A tryptophan on a strand near the N terminus was the landmark of this site, which ran from that strand across the neighbouring helices of the target, a ParE-like toxin domain protein from a bacterial type II toxin-antitoxin system. The binder was a 123-residue nanobody. Every gain, loss and tie below, like every structure, was computed rather than measured.

Target sequence: MTDIKIWQMPAFKKAYKKLPSTHMLVVDEAIRAIVNNPSIGEEKKGDLSGVSVYKFKINHQQMLLAYEWDYENRILLALGVHENFYRDLKGKQ

Starting nanobody: EVQLVESGGGVVQPGGSLRLSCAASGFTIRGYVLYWYRQAAGIERELIASITVRGKQIYVDSVKGRFTISRDNSENTMYLQMNSLRAEDTGLYYCTAWDWDPDSDPTNARDYWGQGTLVTVSS

Folding the sequences together gives this model.
């Protein structure tokens, strides 16, 4: 049996590296939650079919983490705040 | 066999101090981010502190200034120094190690947990 692998798309990697240290704690927890239970996020439809979004809070700010997953993989797509998140996730403005 | 074993829990009065240890065997902690969690009865497990591979300490507000996380890679052990303890610090304290490296792609999601050590702060 193989370990679960975590992959980062460029948008997620960029957003994660910009986080303050205390926000990284909360995002690390979100990633661990997705690894352990990939059904925790809401499966999206339409243009975002196949994408799941996990919503969580840092202090009072809602954050969204978009990912795809299968049996052995978690693919972290994007991390952001609600108002620009879905537009950026679709890759077109 | 991979193990993380916490020790140093006990009963202490408010304002007291305890030092928890988390000893690893079967792997080296050097490459891992290490965390302390706690769980009070009837409450979800709470992350309280972490220490990165390079030794950067990060705390939640409720313990900042009172708790100090540290690692000793040569002893393969992590510590949590808890000062100025309060009744609300009572709970089961877990150490955990996570093979998370945001600069590596992919990262293996190796996640090790201890069984916990009980801390009771009672007046």
């Amino acid at each position: 049996m193989t370990d679960i692998k975590i992959w980062q798309m460029p948008a997620f990697k960029k957003a994660y590296k910009k986080l303050p240290s205390t926000h990284m704690l909360v995002v690390d927890e979100a990633i661990r939650a997705i690894v352990n239970n990939p059904s925790i996020g809401e499966e999206k439809k339409g243009d975002l079919s196949g994408v799941s979004v996990y919503k969580f809070k840092i202090n009072h700010q809602q954050m969204l983490l978009a990912y795809e997953w299968d049996y052995e993989n978690r693919i972290l797509l994007a991390l952001g705040v609600h108002e620009n998140f879905y537009r950026d996730l679709k890759g077109k403005q | 066999e991979v193990q993380l074993v916490e020790s140093g829990g006990g009963v202490v009065q408010p304002g007291g101090s305890l030092r928890l240890s988390c000893a690893a065997s079967g792997f080296t902690i050097r490459g891992y981010v290490l965390y302390w969690y706690r769980q009070a009865a009837g409450i979800e497990r709470e992350l309280i502190a972490s220490i990165t591979v390079r030794g950067k300490q990060i705390y939640v507000d409720s313990v900042k200034g009172r708790f100090t996380i540290s690692r000793d890679n040569s002893e393969n052990t992590m510590y949590l120094q808890m000062n100025s303890l309060r009744a609300e610090d009572t709970g089961l304290y877990y150490c955990t190690a996570w093979d998370w490296d945001p600069d590596s792609d992919p990262t293996n999601a190796r996640d090790y947990w201890g069984q916990g050590t009980l801390v009771t702060v009672s007046s």

Numbering is sequential along each chain and follows no antibody scheme. Every replacement was made in the working design, meaning the best nanobody up to that point.

After the replacement of threonine 107 with serine in CDR3, the binder was predicted to hold the target far more tightly than the start, and this became the working design. The backbone hydrogen bond to the target's Ile6 survived, and serine also nestled against that residue. Elsewhere, the binder's Tyr37 gained a hydrogen bond to target Glu29, and its Trp100 reached target Leu76. Losing threonine's methyl group may have let the loop settle better along the strand.

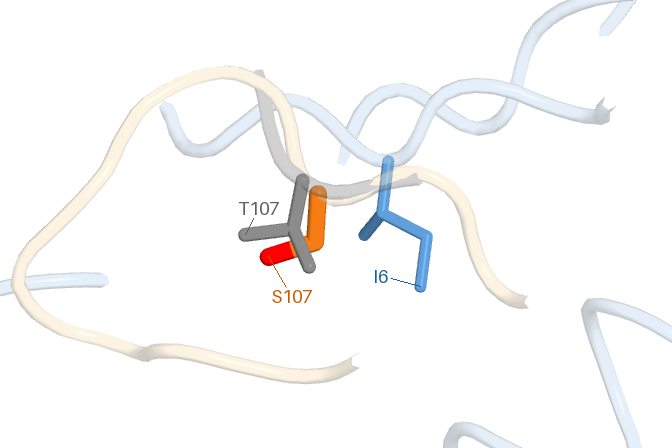
Threonine 107 to serine beside target Ile6, with the old side chain in gray, the new one in orange and the target in blue. These views use one predicted model apiece and draw its polar contacts as dashes; the text counts only contacts that most of the models share.

For proline 106 to valine, one position back, predicted binding went up, and the replacement was carried forward. Both side chains lay against the target's Lys5 and Trp7. The differences were nearby: the binder's Asp103 and Ser104 gained backbone hydrogen bonds to target Lys13 and Gln8, respectively, although Ser107 lost its new packing. Proline's ring restricts the backbone, so removing it plausibly allowed a better loop shape.

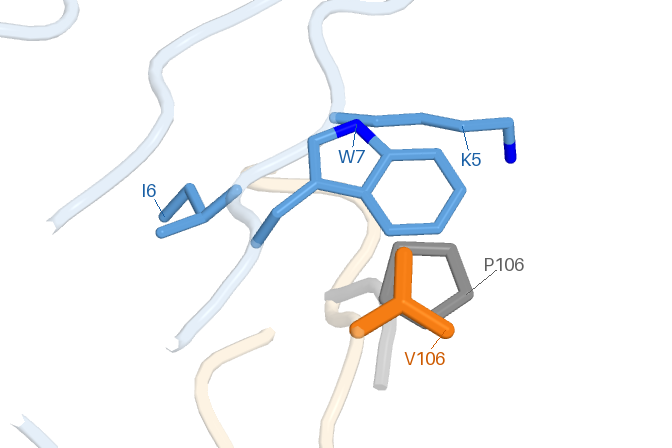
Proline 106 to valine, with target Lys5, Ile6 and Trp7.

If tested, tyrosine 59 to arginine in CDR2 was expected to come out level with the working design, so tyrosine stayed. Either residue only grazed the target's Thr22 and Leu25, which probably left little for a change of chemistry to act on.

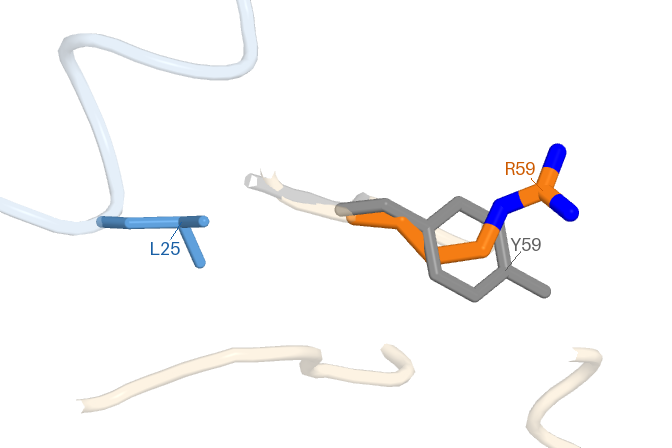
Tyrosine 59 to arginine, with target Leu25.

All told, the design changing aspartate 103 to arginine in CDR3 was predicted to bind more weakly, and it was dropped. The backbone hydrogen bond to the target's Lys13 remained, but the salt bridge to its Lys17 disappeared. Reversing the charge next to those lysines likely traded attraction for repulsion.

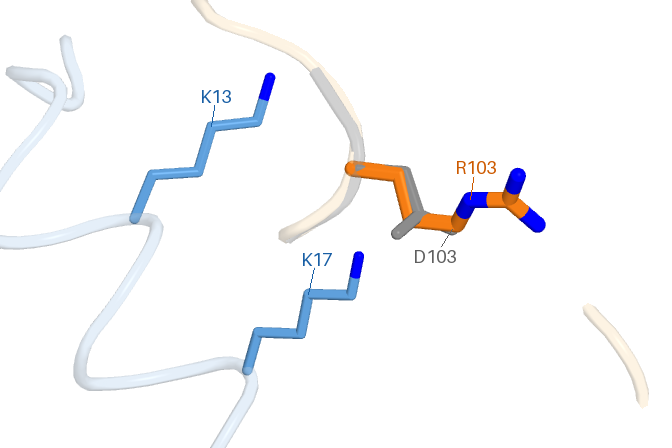
Aspartate 103 to arginine, with target Lys13 and Lys17.

After serine 50 to methionine in CDR2, the modelled grip was about as tight as the working design's, and serine was retained. The longer side chain reached the target's Leu25, which serine had hardly met, and the binder's Ile58 picked up target Met24. The extra hydrophobic contact brought no evident benefit.

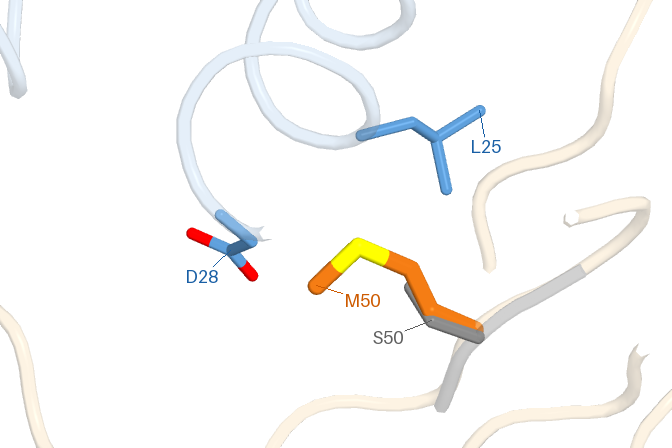
Serine 50 to methionine, with target Leu25 and Asp28.

With valine 106 to phenylalanine, computed binding stayed put, as did the working design. The ring rested on the target's Lys5 and Trp7 just as valine had, while the binder's Asn108 lost its hydrogen bond to that lysine. The larger side chain found no new partners.

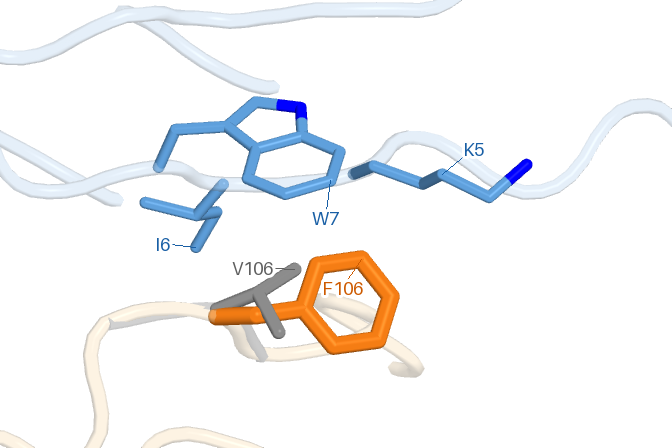
Valine 106 to phenylalanine, with target Lys5, Ile6 and Trp7.

Tryptophan 98 to phenylalanine in CDR3 was expected to come out ahead of the working design in a test, and it was adopted. Phenylalanine gave up contact with the target's Asp28 but kept Ile6, Ile31 and Arg32. Meanwhile the binder's Trp100 gained target Phe12, and its framework Trp113 came against target Arg32. The smaller ring seemed to cover the isoleucines and the arginine's long side chain while letting its neighbours fit more closely.

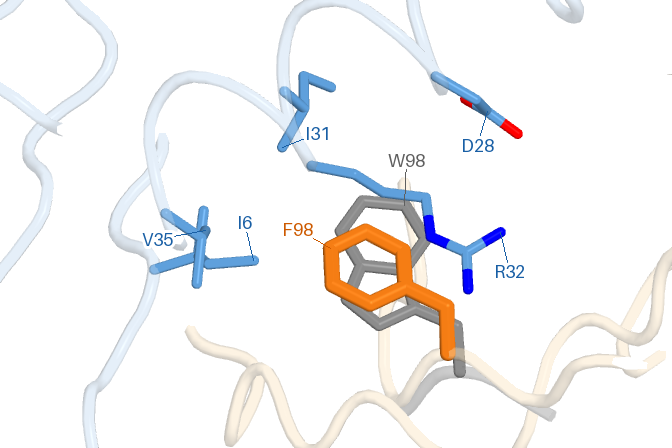
Tryptophan 98 to phenylalanine, with target Ile6, Asp28, Ile31, Arg32 and Val35.

Overall, aspartate 105 to tyrosine in CDR3 was predicted to bind no differently from the working design, which now held Val106, Ser107 and Phe98, and it was not kept. Tyrosine preserved the backbone hydrogen bond with the target's Gln8 and exchanged a salt bridge to target Lys13 for packing against that lysine and Pro10. The binder's Asp103 also lost its bond to the lysine. Gains and losses may have cancelled.

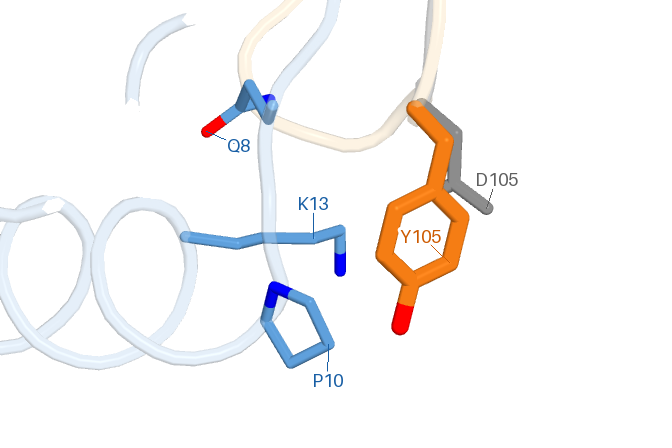
Aspartate 105 to tyrosine, with target Gln8, Pro10 and Lys13.

After tryptophan 100 to leucine in CDR3, the binder was modelled as holding on far more loosely than the working design. Tryptophan had sat among the target's Ile6, Gln8, Phe12, Tyr16, Ile31 and Leu76 and hydrogen bonded to its Asp28. Leucine merely brushed that pocket, and the binder's Pro102 and Asp103 lost backbone hydrogen bonds, though others formed elsewhere. A hydrophobic side chain apparently was not enough without the broad indole ring and its NH donor, and tryptophan stayed.

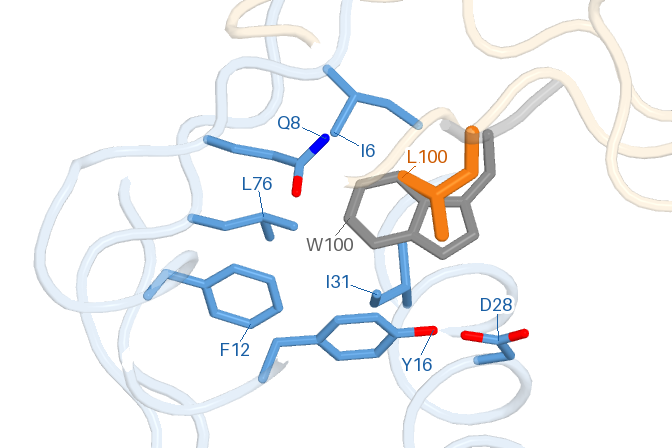
Tryptophan 100 to leucine, with target Ile6, Gln8, Phe12, Tyr16, Asp28, Ile31 and Leu76.

As for aspartate 105 to lysine, predicted binding held steady and the working design was unchanged. The salt bridge to the target's Lys13 went, while the backbone bond with its Gln8 persisted. Since even a charge reversal was tolerated, that salt bridge probably contributed little.

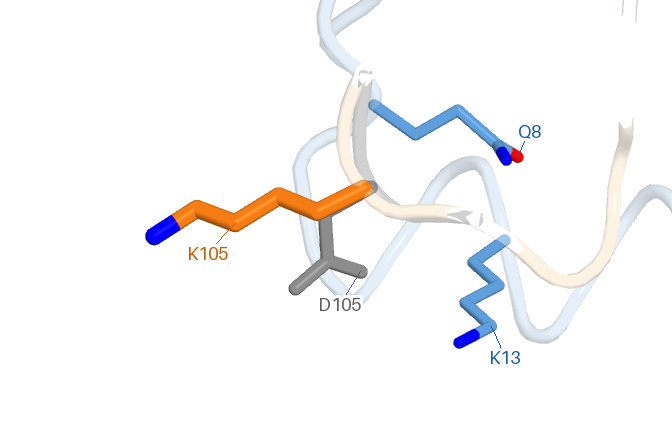
Aspartate 105 to lysine, with target Gln8 and Lys13.

Put to a test, aspartate 101 to isoleucine in CDR3 was expected to finish far behind the working design, and it was discarded. Neither side chain had more than marginal contact with the target's Gln8, and the binder's Trp100 even gained a hydrogen bond to target Tyr16. The contacts did not explain the loss.

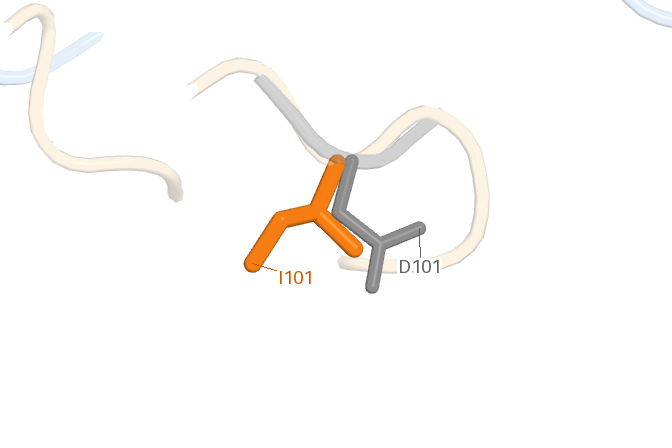
Aspartate 101 to isoleucine, with no target residue close enough to be drawn.

In sum, the aspartate 101 to phenylalanine design was computed to bind far more weakly than the working design, so aspartate remained. The position again scarcely met the target, and the same bond to target Tyr16 appeared, but this time the binder's Asp103 lost its salt bridge to target Lys17. Both results would fit a small, polar aspartate supporting the loop's own shape, although that is only an inference.

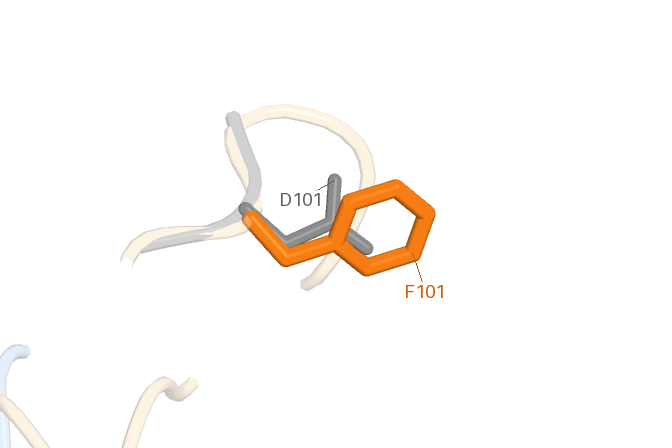
Aspartate 101 to phenylalanine, with no target residue near enough to show.

After valine 106 to alanine, the predicted hold was about as tight as before, and valine was kept. Alanine still touched the target's Trp7 but no longer its Lys5, and the binder's Phe98 gained target Val35. With alanine, valine and phenylalanine each giving a similar result, the earlier gain here looked more like the effect of removing proline than of any particular packing.

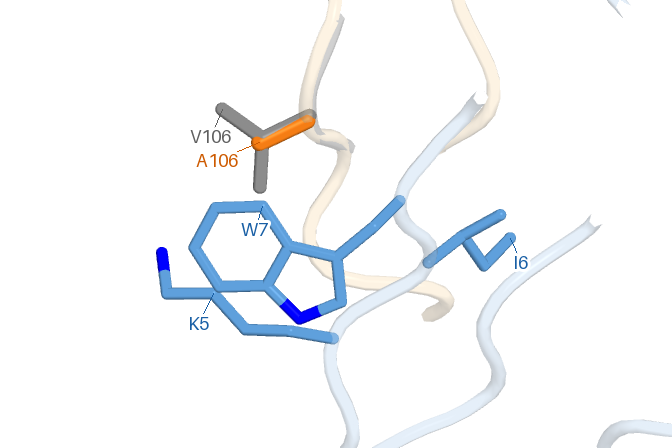
Valine 106 to alanine, with target Lys5, Ile6 and Trp7.

For serine 107 to tryptophan, predicted binding went down, and serine stayed. Tryptophan retained the backbone bond with the target's Ile6 and added packing against that residue and Gln8, while the binder's Ala109 gained a backbone bond with target Ile4. These additions did not account for the decline. Since serine outranked both threonine and tryptophan, a small side chain may best suit the loop's fit against the strand.

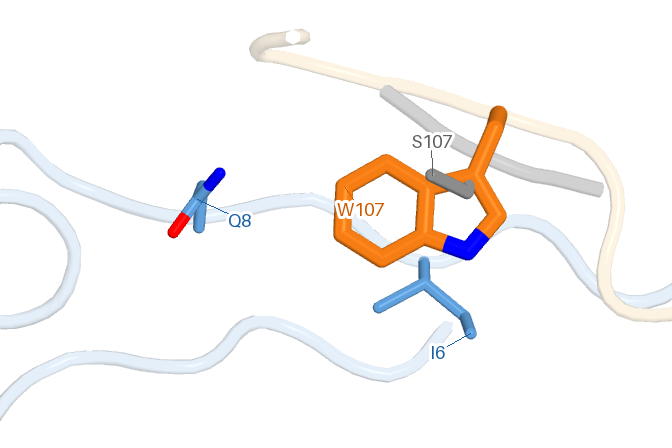
Serine 107 to tryptophan, with target Ile6 and Gln8.

If tested, arginine 110 to tyrosine, late in CDR3, was expected to tie with the working design, and it was not taken up. The salt bridge to the target's Asp3 gave way to a hydrogen bond and packing with the same residue, apparently an even exchange on this loop near the target's N terminus.

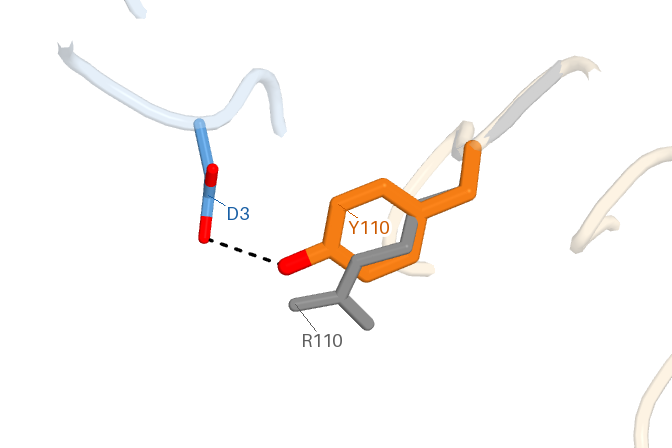
Arginine 110 to tyrosine, with target Asp3.

All told, aspartate 105 to glutamate made no real difference to modelled binding, and aspartate was retained. Despite keeping the negative charge, glutamate lost the salt bridge to the target's Lys13. The backbone bond with target Gln8 held, as it had for every residue tried here, which likely explained the position's tolerance.

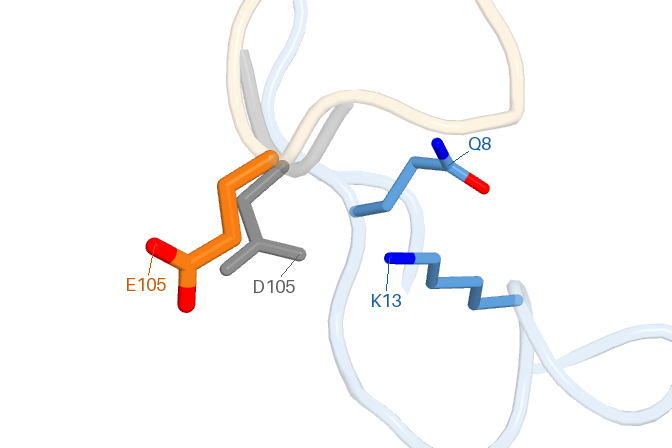
Aspartate 105 to glutamate, with target Gln8 and Lys13.

After arginine 110 to glutamine, the binder was predicted to hold on about as tightly as the working design, which kept its arginine. Glutamine hardly reached the target's Asp3, and the binder's Phe98 gained contact with target Val35. Together with the tyrosine result, this suggested that the salt bridge was dispensable.

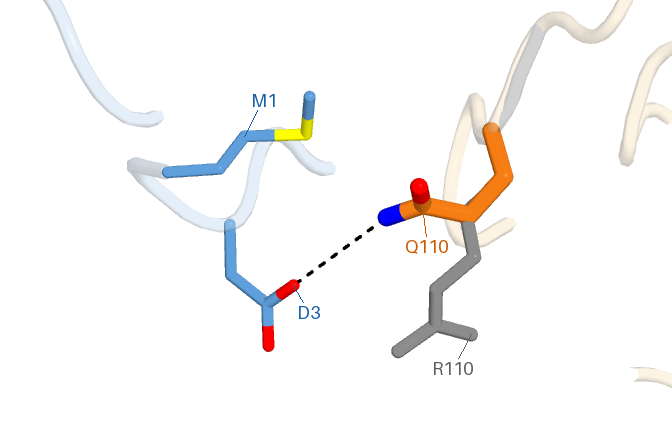
Arginine 110 to glutamine, with target Met1 and Asp3.

With phenylalanine 98 to asparagine, computed binding fell sharply, and the replacement was rejected. The small polar side chain lost the target's Ile6 and Ile31 and only skimmed its Arg32. The binder's Trp100 also parted from target Phe12, and its Trp113 from target Arg32. New hydrogen bonds from the binder's Tyr37 and Ala109 evidently could not make up for the lost hydrophobic packing.

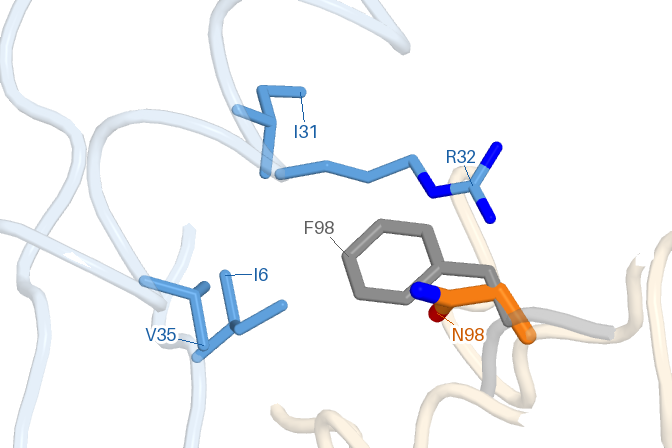
Phenylalanine 98 to asparagine, with target Ile6, Ile31, Arg32 and Val35.

In a test, phenylalanine 98 to isoleucine was expected to trail the working design by a wide margin, so phenylalanine stayed. Isoleucine lay against the target's Arg32 but missed its Ile6 and Ile31, and the binder's Tyr37 lost packing with target Glu29. Hydrophobicity alone seemed insufficient, since only the aromatic side chains tried here had spanned from the arginine to the isoleucines.

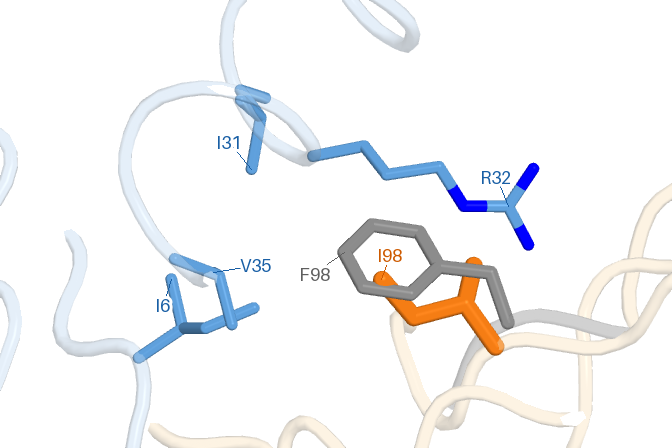
Phenylalanine 98 to isoleucine, with target Ile6, Ile31, Arg32 and Val35.

The best design overall combined threonine 107 to serine, proline 106 to valine and tryptophan 98 to phenylalanine. It was predicted to bind far better than the start, and its interface was modelled with confidence.

Final nanobody: EVQLVESGGGVVQPGGSLRLSCAASGFTIRGYVLYWYRQAAGIERELIASITVRGKQIYVDSVKGRFTISRDNSENTMYLQMNSLRAEDTGLYYCTAFDWDPDSDVSNARDYWGQGTLVTVSS

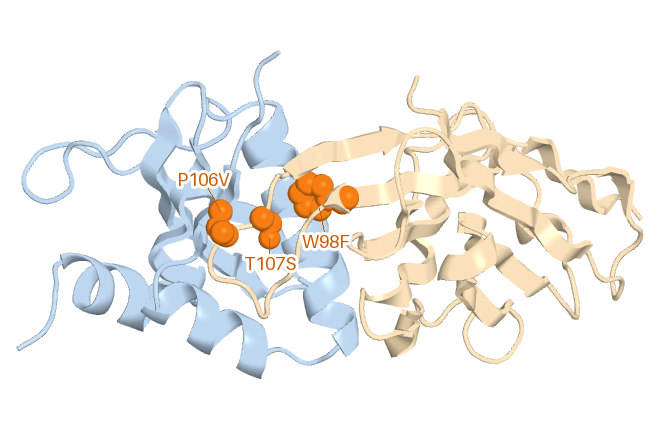
The whole final complex, with the target in pale blue, the binder in pale orange and the side chains that differ from the start as orange spheres.

Against this target, the predictions favored a CDR3 that paired its backbone with the target's strand at Ile6 and Gln8 and set aromatic rings between that strand and the helices. On the binder, that meant tryptophan at 100 to fill the pocket and bond to target Asp28, and phenylalanine at 98 to span target Ile6, Ile31 and Arg32. They also favored a small serine at 107, something other than proline at 106, aspartate at 103 facing target Lys17, and aspartate at 101 despite its minimal contact. The binder's Tyr35, Tyr37, Thr96 and Asp111 made polar contacts with the helix carrying target Asp28, Glu29 and Arg32, but were never varied.

Binder positions 50, 59, 105 and 110 accepted the replacements tried without a predicted gain. The choices to avoid, by these predictions, were smaller nonaromatic residues at 98 or 100, bulky hydrophobic ones at 101, a positive charge at 103 and extra bulk at 107.